Target, the regulatory protein RecX from Proteinivoraceae: MFEKAMSLALKYLSYRGRTEYEIVNYLQSKGFSDEIITTVINKLKEYNYINDMDYIICFHRNQTKNKGNGPIKIQYRLQQKGICKDKYYQIEKEENTDYYSIALEQGKKKLKGKNDIDSLRKTYAFLLRKGFPMEVVSKVINNLKKEE

Starting design, a 91-residue minibinder: SDDEEEIEELEEVIIELIPLMEDIIRRIRRLAASGGGSSSSFSSGSYDDDDDDDDEDDEEFNAHQRRRLIPLLVFVSQFAVSLLRQVRRRR

The two are predicted to dock like this:
Amino acid sequence: MFEKAMSLALKYLSYRGRTEYEIVNYLQSKGFSDEIITTVINKLKEYNYINDMDYIICFHRNQTKNKGNGPIKIQYRLQQKGICKDKYYQIEKEENTDYYSIALEQGKKKLKGKNDIDSLRKTYAFLLRKGFPMEVVSKVINNLKKEE
Amino acid sequence: SDDEEEIEELEEVIIELIPLMEDIIRRIRRLAASGGGSSSSFSSGSYDDDDDDDDEDDEEFNAHQRRRLIPLLVFVSQFAVSLLRQVRRRR
Repeated sequence: MFEKAMSLALKYLSYRGRTEYEIVNYLQSKGFSDEIITTVINKLKEYNYINDMDYIICFHRNQTKNKGNGPIKIQYRLQQKGICKDKYYQIEKEENTDYYSIALEQGKKKLKGKNDIDSLRKTYAFLLRKGFPMEVVSKVINNLKKEE
Repeated sequence: SDDEEEIEELEEVIIELIPLMEDIIRRIRRLAASGGGSSSSFSSGSYDDDDDDDDEDDEEFNAHQRRRLIPLLVFVSQFAVSLLRQVRRRR
């Protein structure tokens, strides 16, 4: 039973990194006991094949740097992977990400030089959907209004 | 009996680990061929973008995670050898 569970977990990890929650859910769906699942999880942690702190850091950096997403969207997606809000925001605070700069770049791409009220409203909604805090979005929109 | 059934389960796991190791090797080869996580597989600057950031489709995130493929292959191989030893001891 343990050997089968470990084999399945290793296969699941071979496709991409996973959170502890994802491995637990996967093995539960396969019918393994909590005792076996705990043993697999402890072994995977011992060899650093799962590490939720590392996952959060890498995910946050990819989401901000490469996808242009804000912390609210990132937190929501991590919550679906079993990462509680408090854990994410502890790490997010240490990353000290410049959301204003990221949101401004995203807003400029969306606005494409227009300055009419309808275009600015669409850009505001877009930045909220990207997961930036309302305070950040408001500052970005005010900056974009000054551009002719 | 119980020992024989357990041996058969171990043998089944060993057989399943073979294609897993082959799959990991193929992924290592693809990563090496693409230049070790270069972003050349993405058109730079052309995101008109899908909201669907499924982790399975996120090549840059997955490439970073794949740096652990060689240690994973070593572990899977050692696990397979460990299981073979268990089978031999019980036969």

The site runs along the target's first helix, from Glu3 to Tyr15, and extends to Arg16, Tyr47, Tyr49 and a helical patch around Cys58, Phe59 and Asn62. The binder's first and third helices cover much of it with hydrophobic side chains, while an acidic stretch between them faces the target's Arg16, Arg77 and Lys81. All structures and binding effects here come from evaluating computer models, not from measurement. Each candidate is compared with the parent sequence, the best design up to that point.

## Candidate 1: positions 53 and 75

Threonine in place of Asp53, with valine in place of Phe75, leaves predicted affinity about level. Position 53 keeps its hydrogen bond to target Arg77, which needs only the backbone. The smaller valine holds target Tyr47 but loses Leu10 and Tyr49, a loss perhaps offset by a new salt bridge between binder Glu56 and target Arg18.

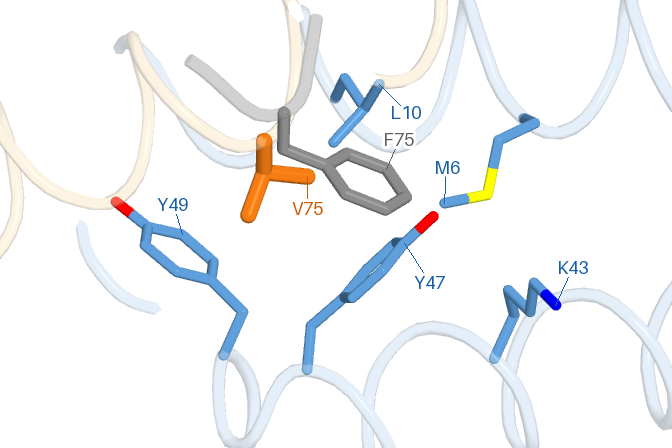
Valine in place of Phe75 near target Leu10, Tyr47 and Tyr49, with the old side chain gray, the new one orange and target residues blue. Here and below, any dashes link polar atoms that lie close in one sampled model; a bond that most other predictions lack is treated as absent in the text.

## Candidate 2: positions 27 and 65

Tyrosine in place of Arg27 and histidine in place of Gln65 are strongly disfavored by the calculation. In the parent, Arg27 hydrogen-bonds to the backbone of target Ser14 and rests against Tyr15, while Gln65 only grazes Gly17. The candidate has no reliable pose, and either mutation could be responsible.

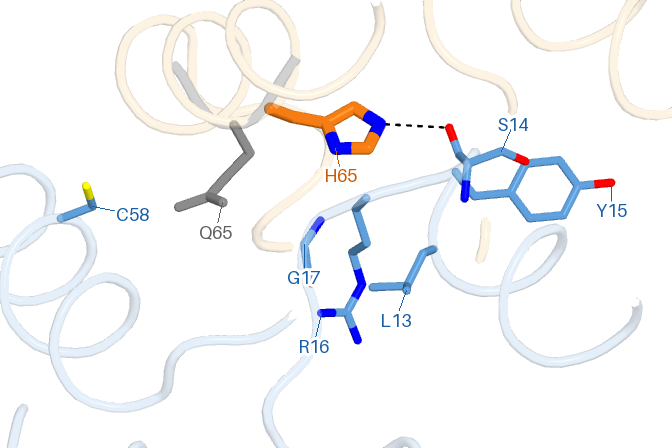
Histidine in place of Gln65, near target Arg16 and Gly17.

## Candidate 3: positions 17 and 54

With lysine in place of both Leu17 and Asp54, predicted affinity falls sharply, and the binder cannot be placed with confidence. Leu17 ordinarily lies against target Ser7, and Asp54 just reaches Arg77. Burying a charge and bringing two positive groups together are both plausible costs.

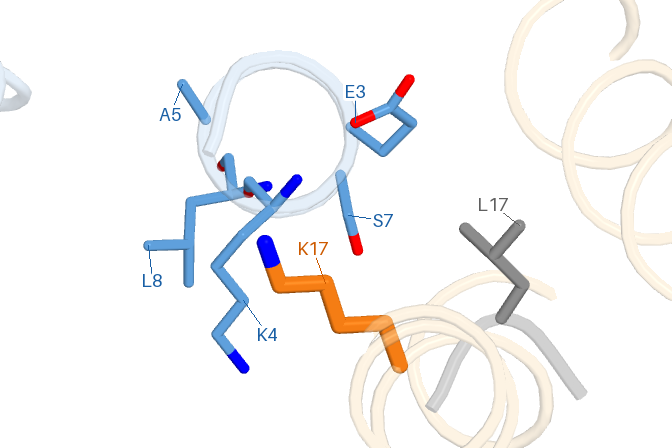
Lysine in place of Leu17 near target Lys4 and Ser7, with the variant laid onto the earlier pose.

## Candidate 4: position 72

Lysine in place of Leu72 is predicted to impair binding. Leucine contacts target Leu13, Ser14 and Tyr49, whereas lysine keeps only Tyr49, adding a backbone hydrogen bond to it. The binder shifts, and its Ile24 and Arg27 lose their packing. A charged group apparently suits this largely nonpolar spot poorly.

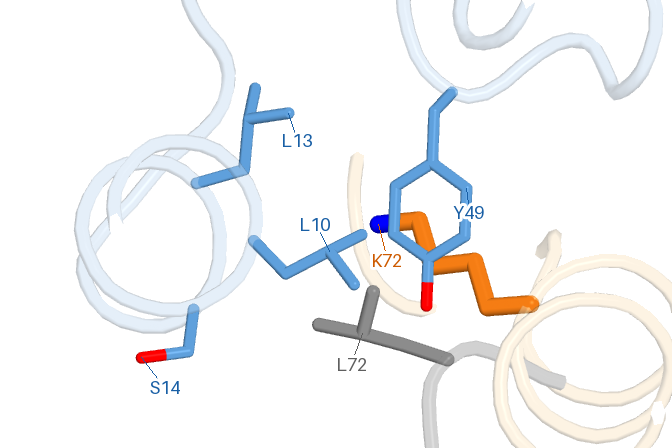
Lysine in place of Leu72, near target Leu13, Ser14 and Tyr49.

## Candidate 5: position 55

Tryptophan in place of Asp55 is predicted to boost binding. This loop position gives up salt bridges to target Arg16 and Lys81 and a hydrogen bond to Tyr55, and in a shifted pose it packs against Cys58 and Phe59. Covering nonpolar surface with a broad ring probably outweighs those polar contacts. This candidate becomes the parent sequence.

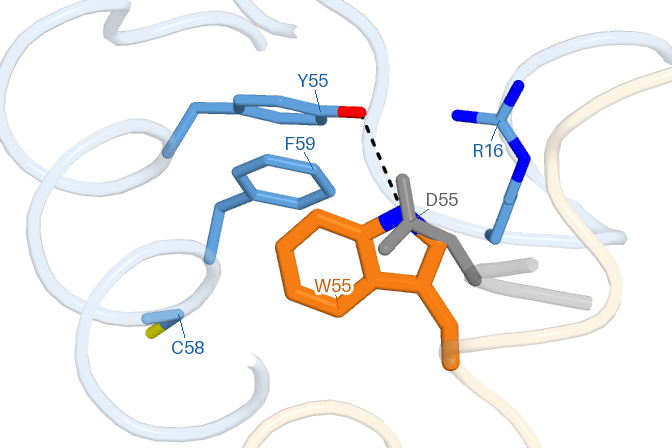
Tryptophan in place of Asp55 near target Cys58 and Phe59, with the old binder laid onto the new pose.

## Candidate 6: positions 52 and 79

Arginine in place of Asp52, with tyrosine in place of Phe79, makes little difference to the calculation. The salt bridge from position 52 to target Lys81 disappears, and the ring at 79 keeps Met6 but leaves Glu3. New contacts, including a salt bridge from binder Asp51 to target Arg16, may compensate.

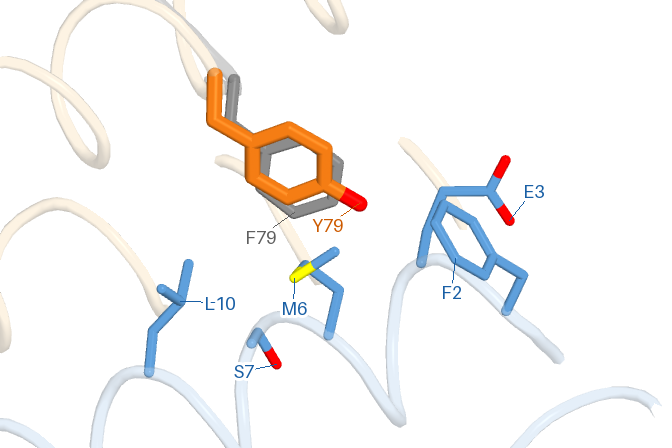
Tyrosine in place of Phe79, near target Glu3 and Met6.

## Candidate 7: position 72

With methionine in place of Leu72, the modelled interaction gets weaker. Methionine retains target Leu13 and Ser14 and adds Tyr49, but binder Ile24 comes away from Ser14. Since lysine also costs that contact, leucine's compact, branched shape may fit better than a long, flexible chain.

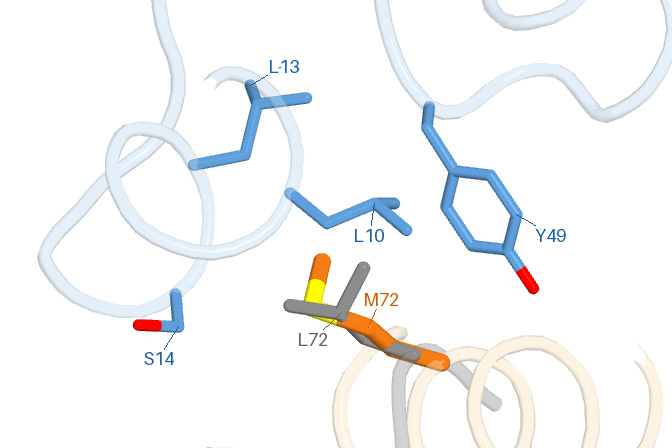
Methionine in place of Leu72, near target Leu13, Ser14 and Tyr49.

## Candidate 8: position 83

Tyrosine in place of Leu83 is predicted to diminish binding severely. Leucine sits against target Glu3 at one end of the interface. The larger ring may not fit there, although no trustworthy pose emerges to confirm this.

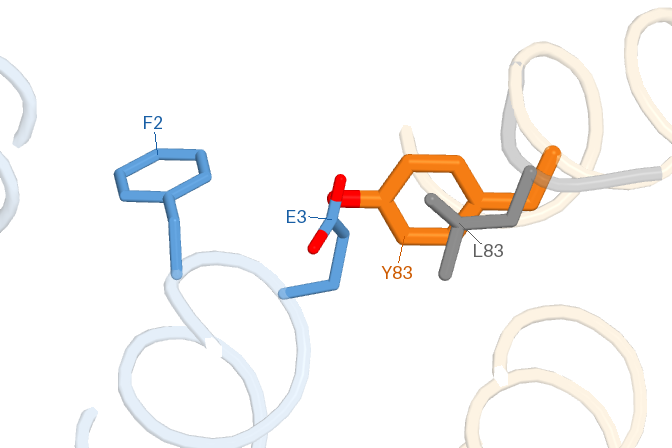
Tyrosine in place of Leu83, near target Phe2 and Glu3.

## Candidate 9: positions 46 and 47

Threonine in place of Ser46 and histidine in place of Tyr47 are together favored by the calculation. Neither new loop residue touches the target steadily, and the old tyrosine's contact with target Tyr15 is lost. The benefit may be indirect: binder Asp51 forms a salt bridge with target Arg16, Asp53 a backbone hydrogen bond with Lys67, and Asp54 a contact with Phe59. Both mutations are carried forward.

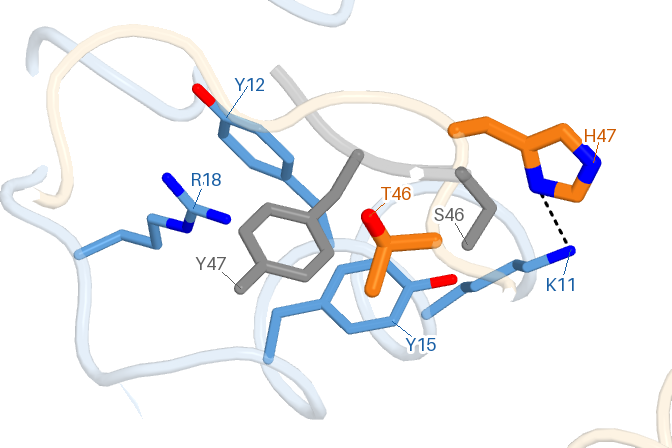
Histidine in place of Tyr47 and threonine in place of Ser46, near target Tyr15 and Arg18.

## Candidate 10: position 45

Valine in place of Gly45 lowers predicted affinity. Neither residue has a lasting target contact, and binder Asp52 even gains a salt bridge to target Lys81, so the contacts do not explain the result. The loop may need glycine's flexibility.

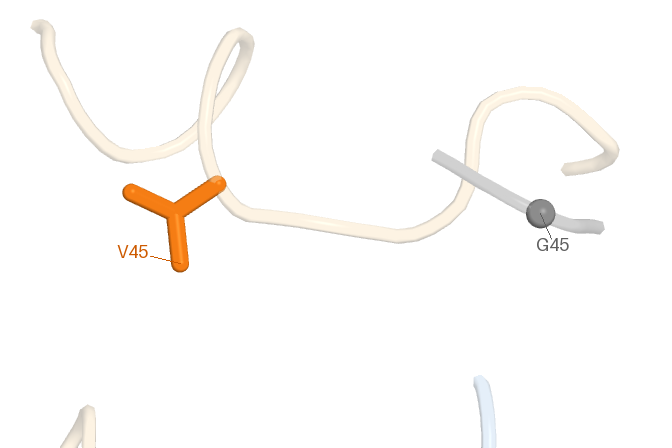
Valine in place of Gly45, with the old binder laid onto the new pose and no target residue close enough to draw.

## Candidate 11: positions 68 and 78

Lysine in place of Arg68, with glutamate in place of Gln78, makes the modelled interaction much weaker. Arginine hydrogen-bonds to the backbone of target Leu13 and lies against Arg16 and Gly17. Lysine keeps the charge but none of these contacts, and the pose shifts. This suggests a role for arginine's flat guanidinium group, though position 78, which makes no steady contact, could also contribute.

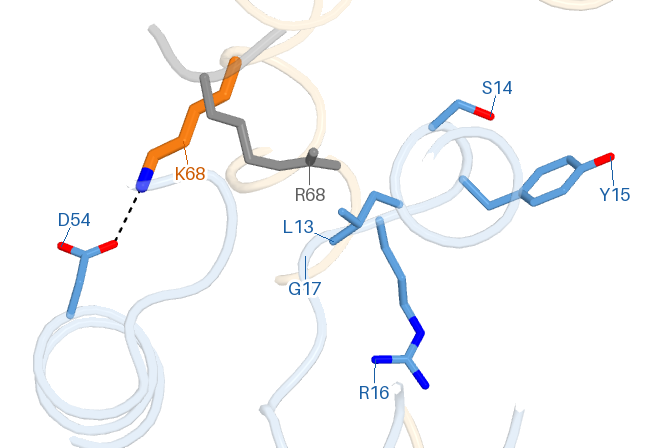
Lysine in place of Arg68, near target Leu13, Arg16 and Gly17.

## Candidate 12: positions 56 and 82

Predicted affinity falls steeply with glycine in place of Glu56 and glutamate in place of Ser82. Position 56 loses its packing against target Asn66 and its backbone hydrogen bond to Asn62, while position 82 stays out of steady contact. Binder Asp51 and Asp53 also lose their partners, so glycine may loosen the acidic stretch, but the mutations are not tested separately.

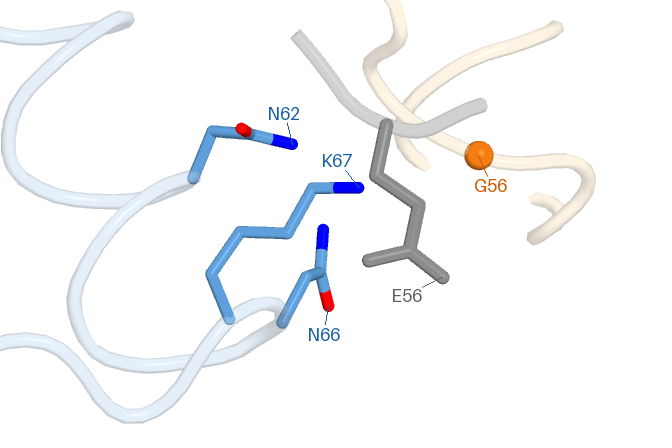
Glycine in place of Glu56, near target Asn62, Asn66 and Lys67.

## Candidate 13: position 55

Glutamine in place of Trp55 is disfavored by the calculation. In this parent, tryptophan packs against target Tyr55, Cys58, Phe59 and Asn62, and hydrogen-bonds to Tyr55. Glutamine holds none of them, the pose moves, and nearby salt bridges to target Arg16 break. Like the original aspartate, it is probably too small and polar for this patch.

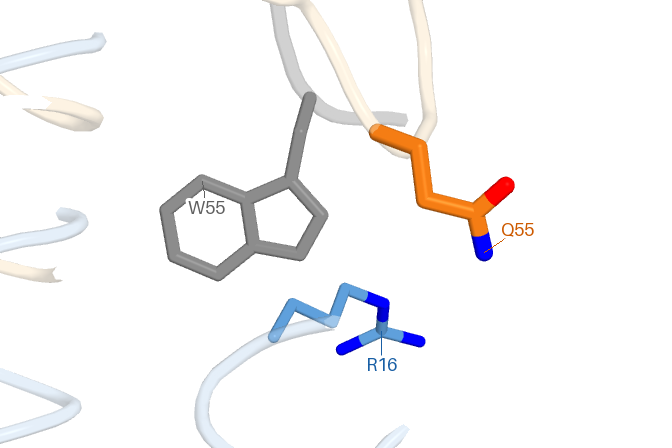
Glutamine in place of Trp55 near target Arg16, with the old binder laid onto the new pose.

## Candidate 14: positions 39 and 81

Threonine in place of Ser39 and glycine in place of Val81 are predicted to impair binding. Neither position contacts the target steadily, before or after, yet binder Asp51 loses target Arg16 and Asp53 loses Lys67. The cause is unclear, though glycine could destabilize the binder's third helix.

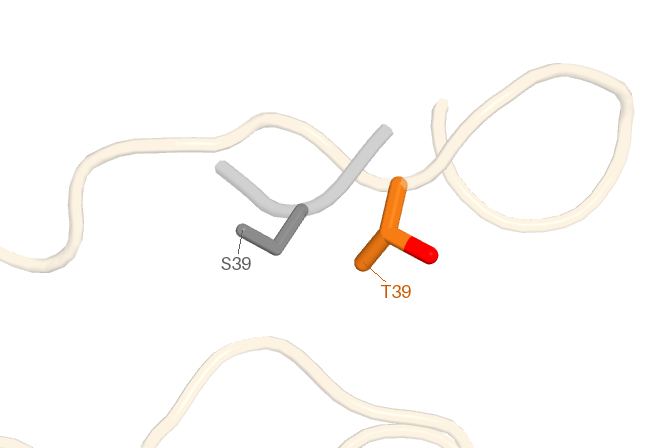
Threonine in place of Ser39, with the old binder laid onto the new pose and no target residue within drawing range.

## Candidate 15: position 71

With lysine in place of Pro71, predicted affinity rises. The backbone hydrogen bond to target Tyr49 remains, and lysine now packs against that residue as binder Leu72 leaves it. Binder Phe79 also gains target Leu10. Lysine's long carbon chain can lie along an aromatic ring, and removing proline may relax the third helix. This is the new parent sequence.

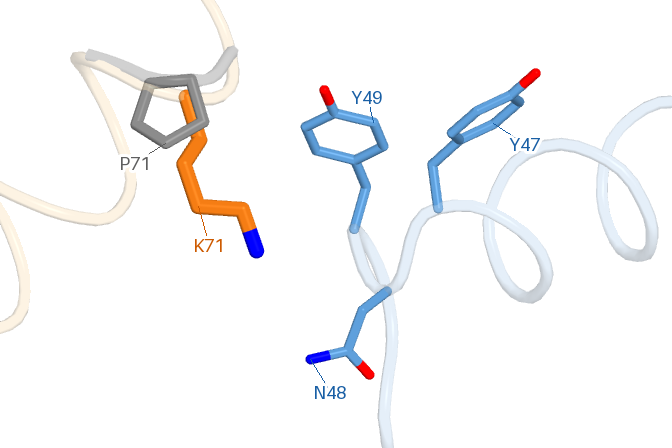
Lysine in place of Pro71, near target Asn48 and Tyr49.

## Candidate 16: position 9

Alanine in place of Glu9 leaves the modelled interaction essentially unchanged. Both residues touch target Met1, so the carboxylate seems dispensable. The loss of two polar contacts elsewhere, from binder Glu60 and Lys71, has no evident cost.

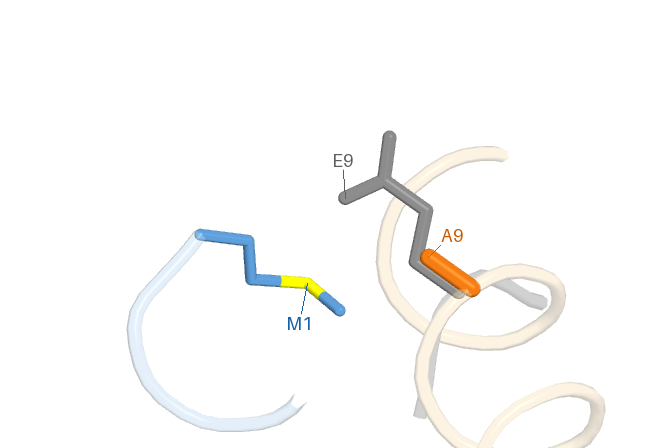
Alanine in place of Glu9, beside target Met1.

## Candidate 17: position 9

Arginine in place of Glu9 is neither favored nor disfavored. It only brushes target Met1, where glutamate makes fuller contact. This peripheral position appears to tolerate either charge.

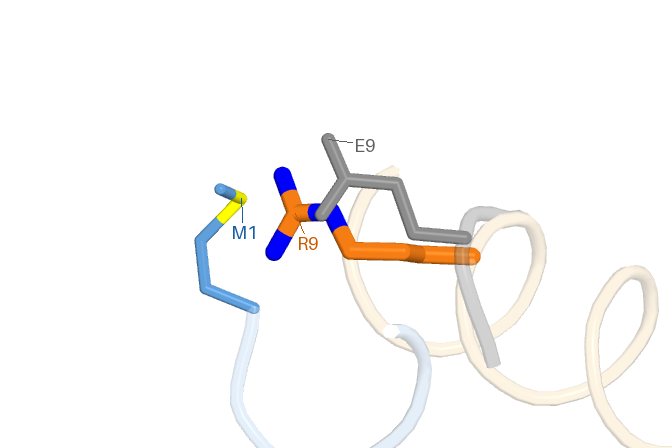
Arginine in place of Glu9, beside target Met1.

## Candidate 18: position 16

Predicted affinity holds steady with glutamine in place of Glu16. The salt bridge to target Lys4 gives way to a glancing contact with Ser7. Exposed ion pairs often contribute little because water competes for both partners, which may apply here.

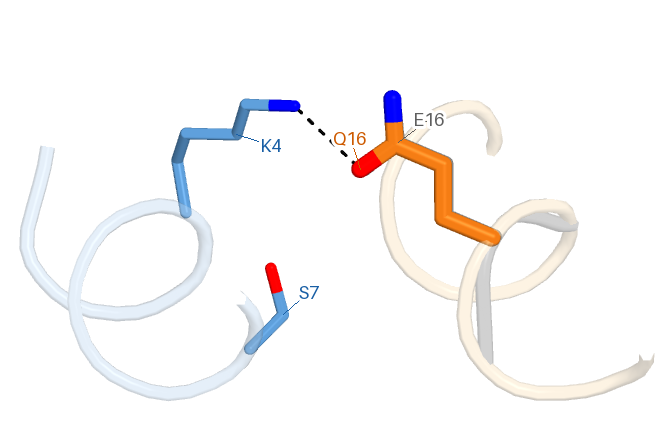
Glutamine in place of Glu16, near target Lys4 and Ser7.

## The design and its target

The best design overall is candidate 15, which carries Thr46, His47, Trp55 and Lys71. It has a confidently modelled interface and is predicted to bind far better than the starting design.

Its sequence is: SDDEEEIEELEEVIIELIPLMEDIIRRIRRLAASGGGSSSSFSSGTHDDDDDDDWEDDEEFNAHQRRRLIKLLVFVSQFAVSLLRQVRRRR

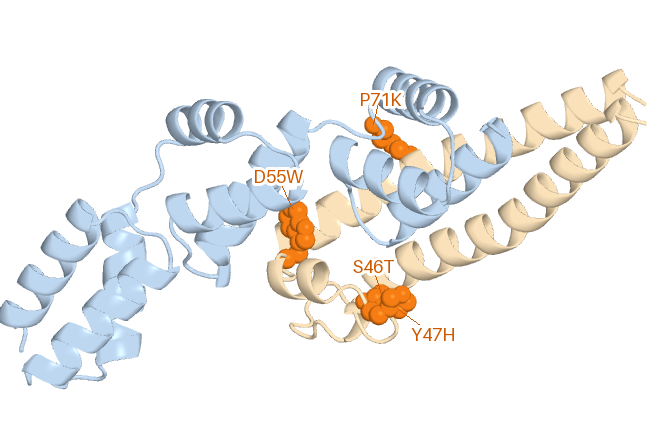
The whole final complex, with the target pale blue, the binder pale orange and side chains that differ from the start as orange spheres.

The predictions favor a hydrophobic face against the target's first helix, supplied by binder Leu10, Val13, Leu17, Leu20, Ile24, Leu72, Phe75, Val76, Phe79 and Leu83. Shape appears to matter: leucine is preferred to methionine or lysine at 72, and to tyrosine at 83. The target's Tyr55, Cys58 and Phe59 patch suits a large aromatic at binder position 55 better than a smaller polar residue, and target Tyr49 suits lysine at 71 better than proline.

Around these contacts, the models favor an acidic stretch facing target Arg16, Arg77 and Lys81, and a flexible glycine at binder position 45. Binder Leu17, Arg27, Asp54, Glu56 and Arg68 are best left alone, although the evidence comes only from paired mutations. Binder positions 9 and 16 tolerate the substitutions tried, so their charges seem to matter less than close packing across the site.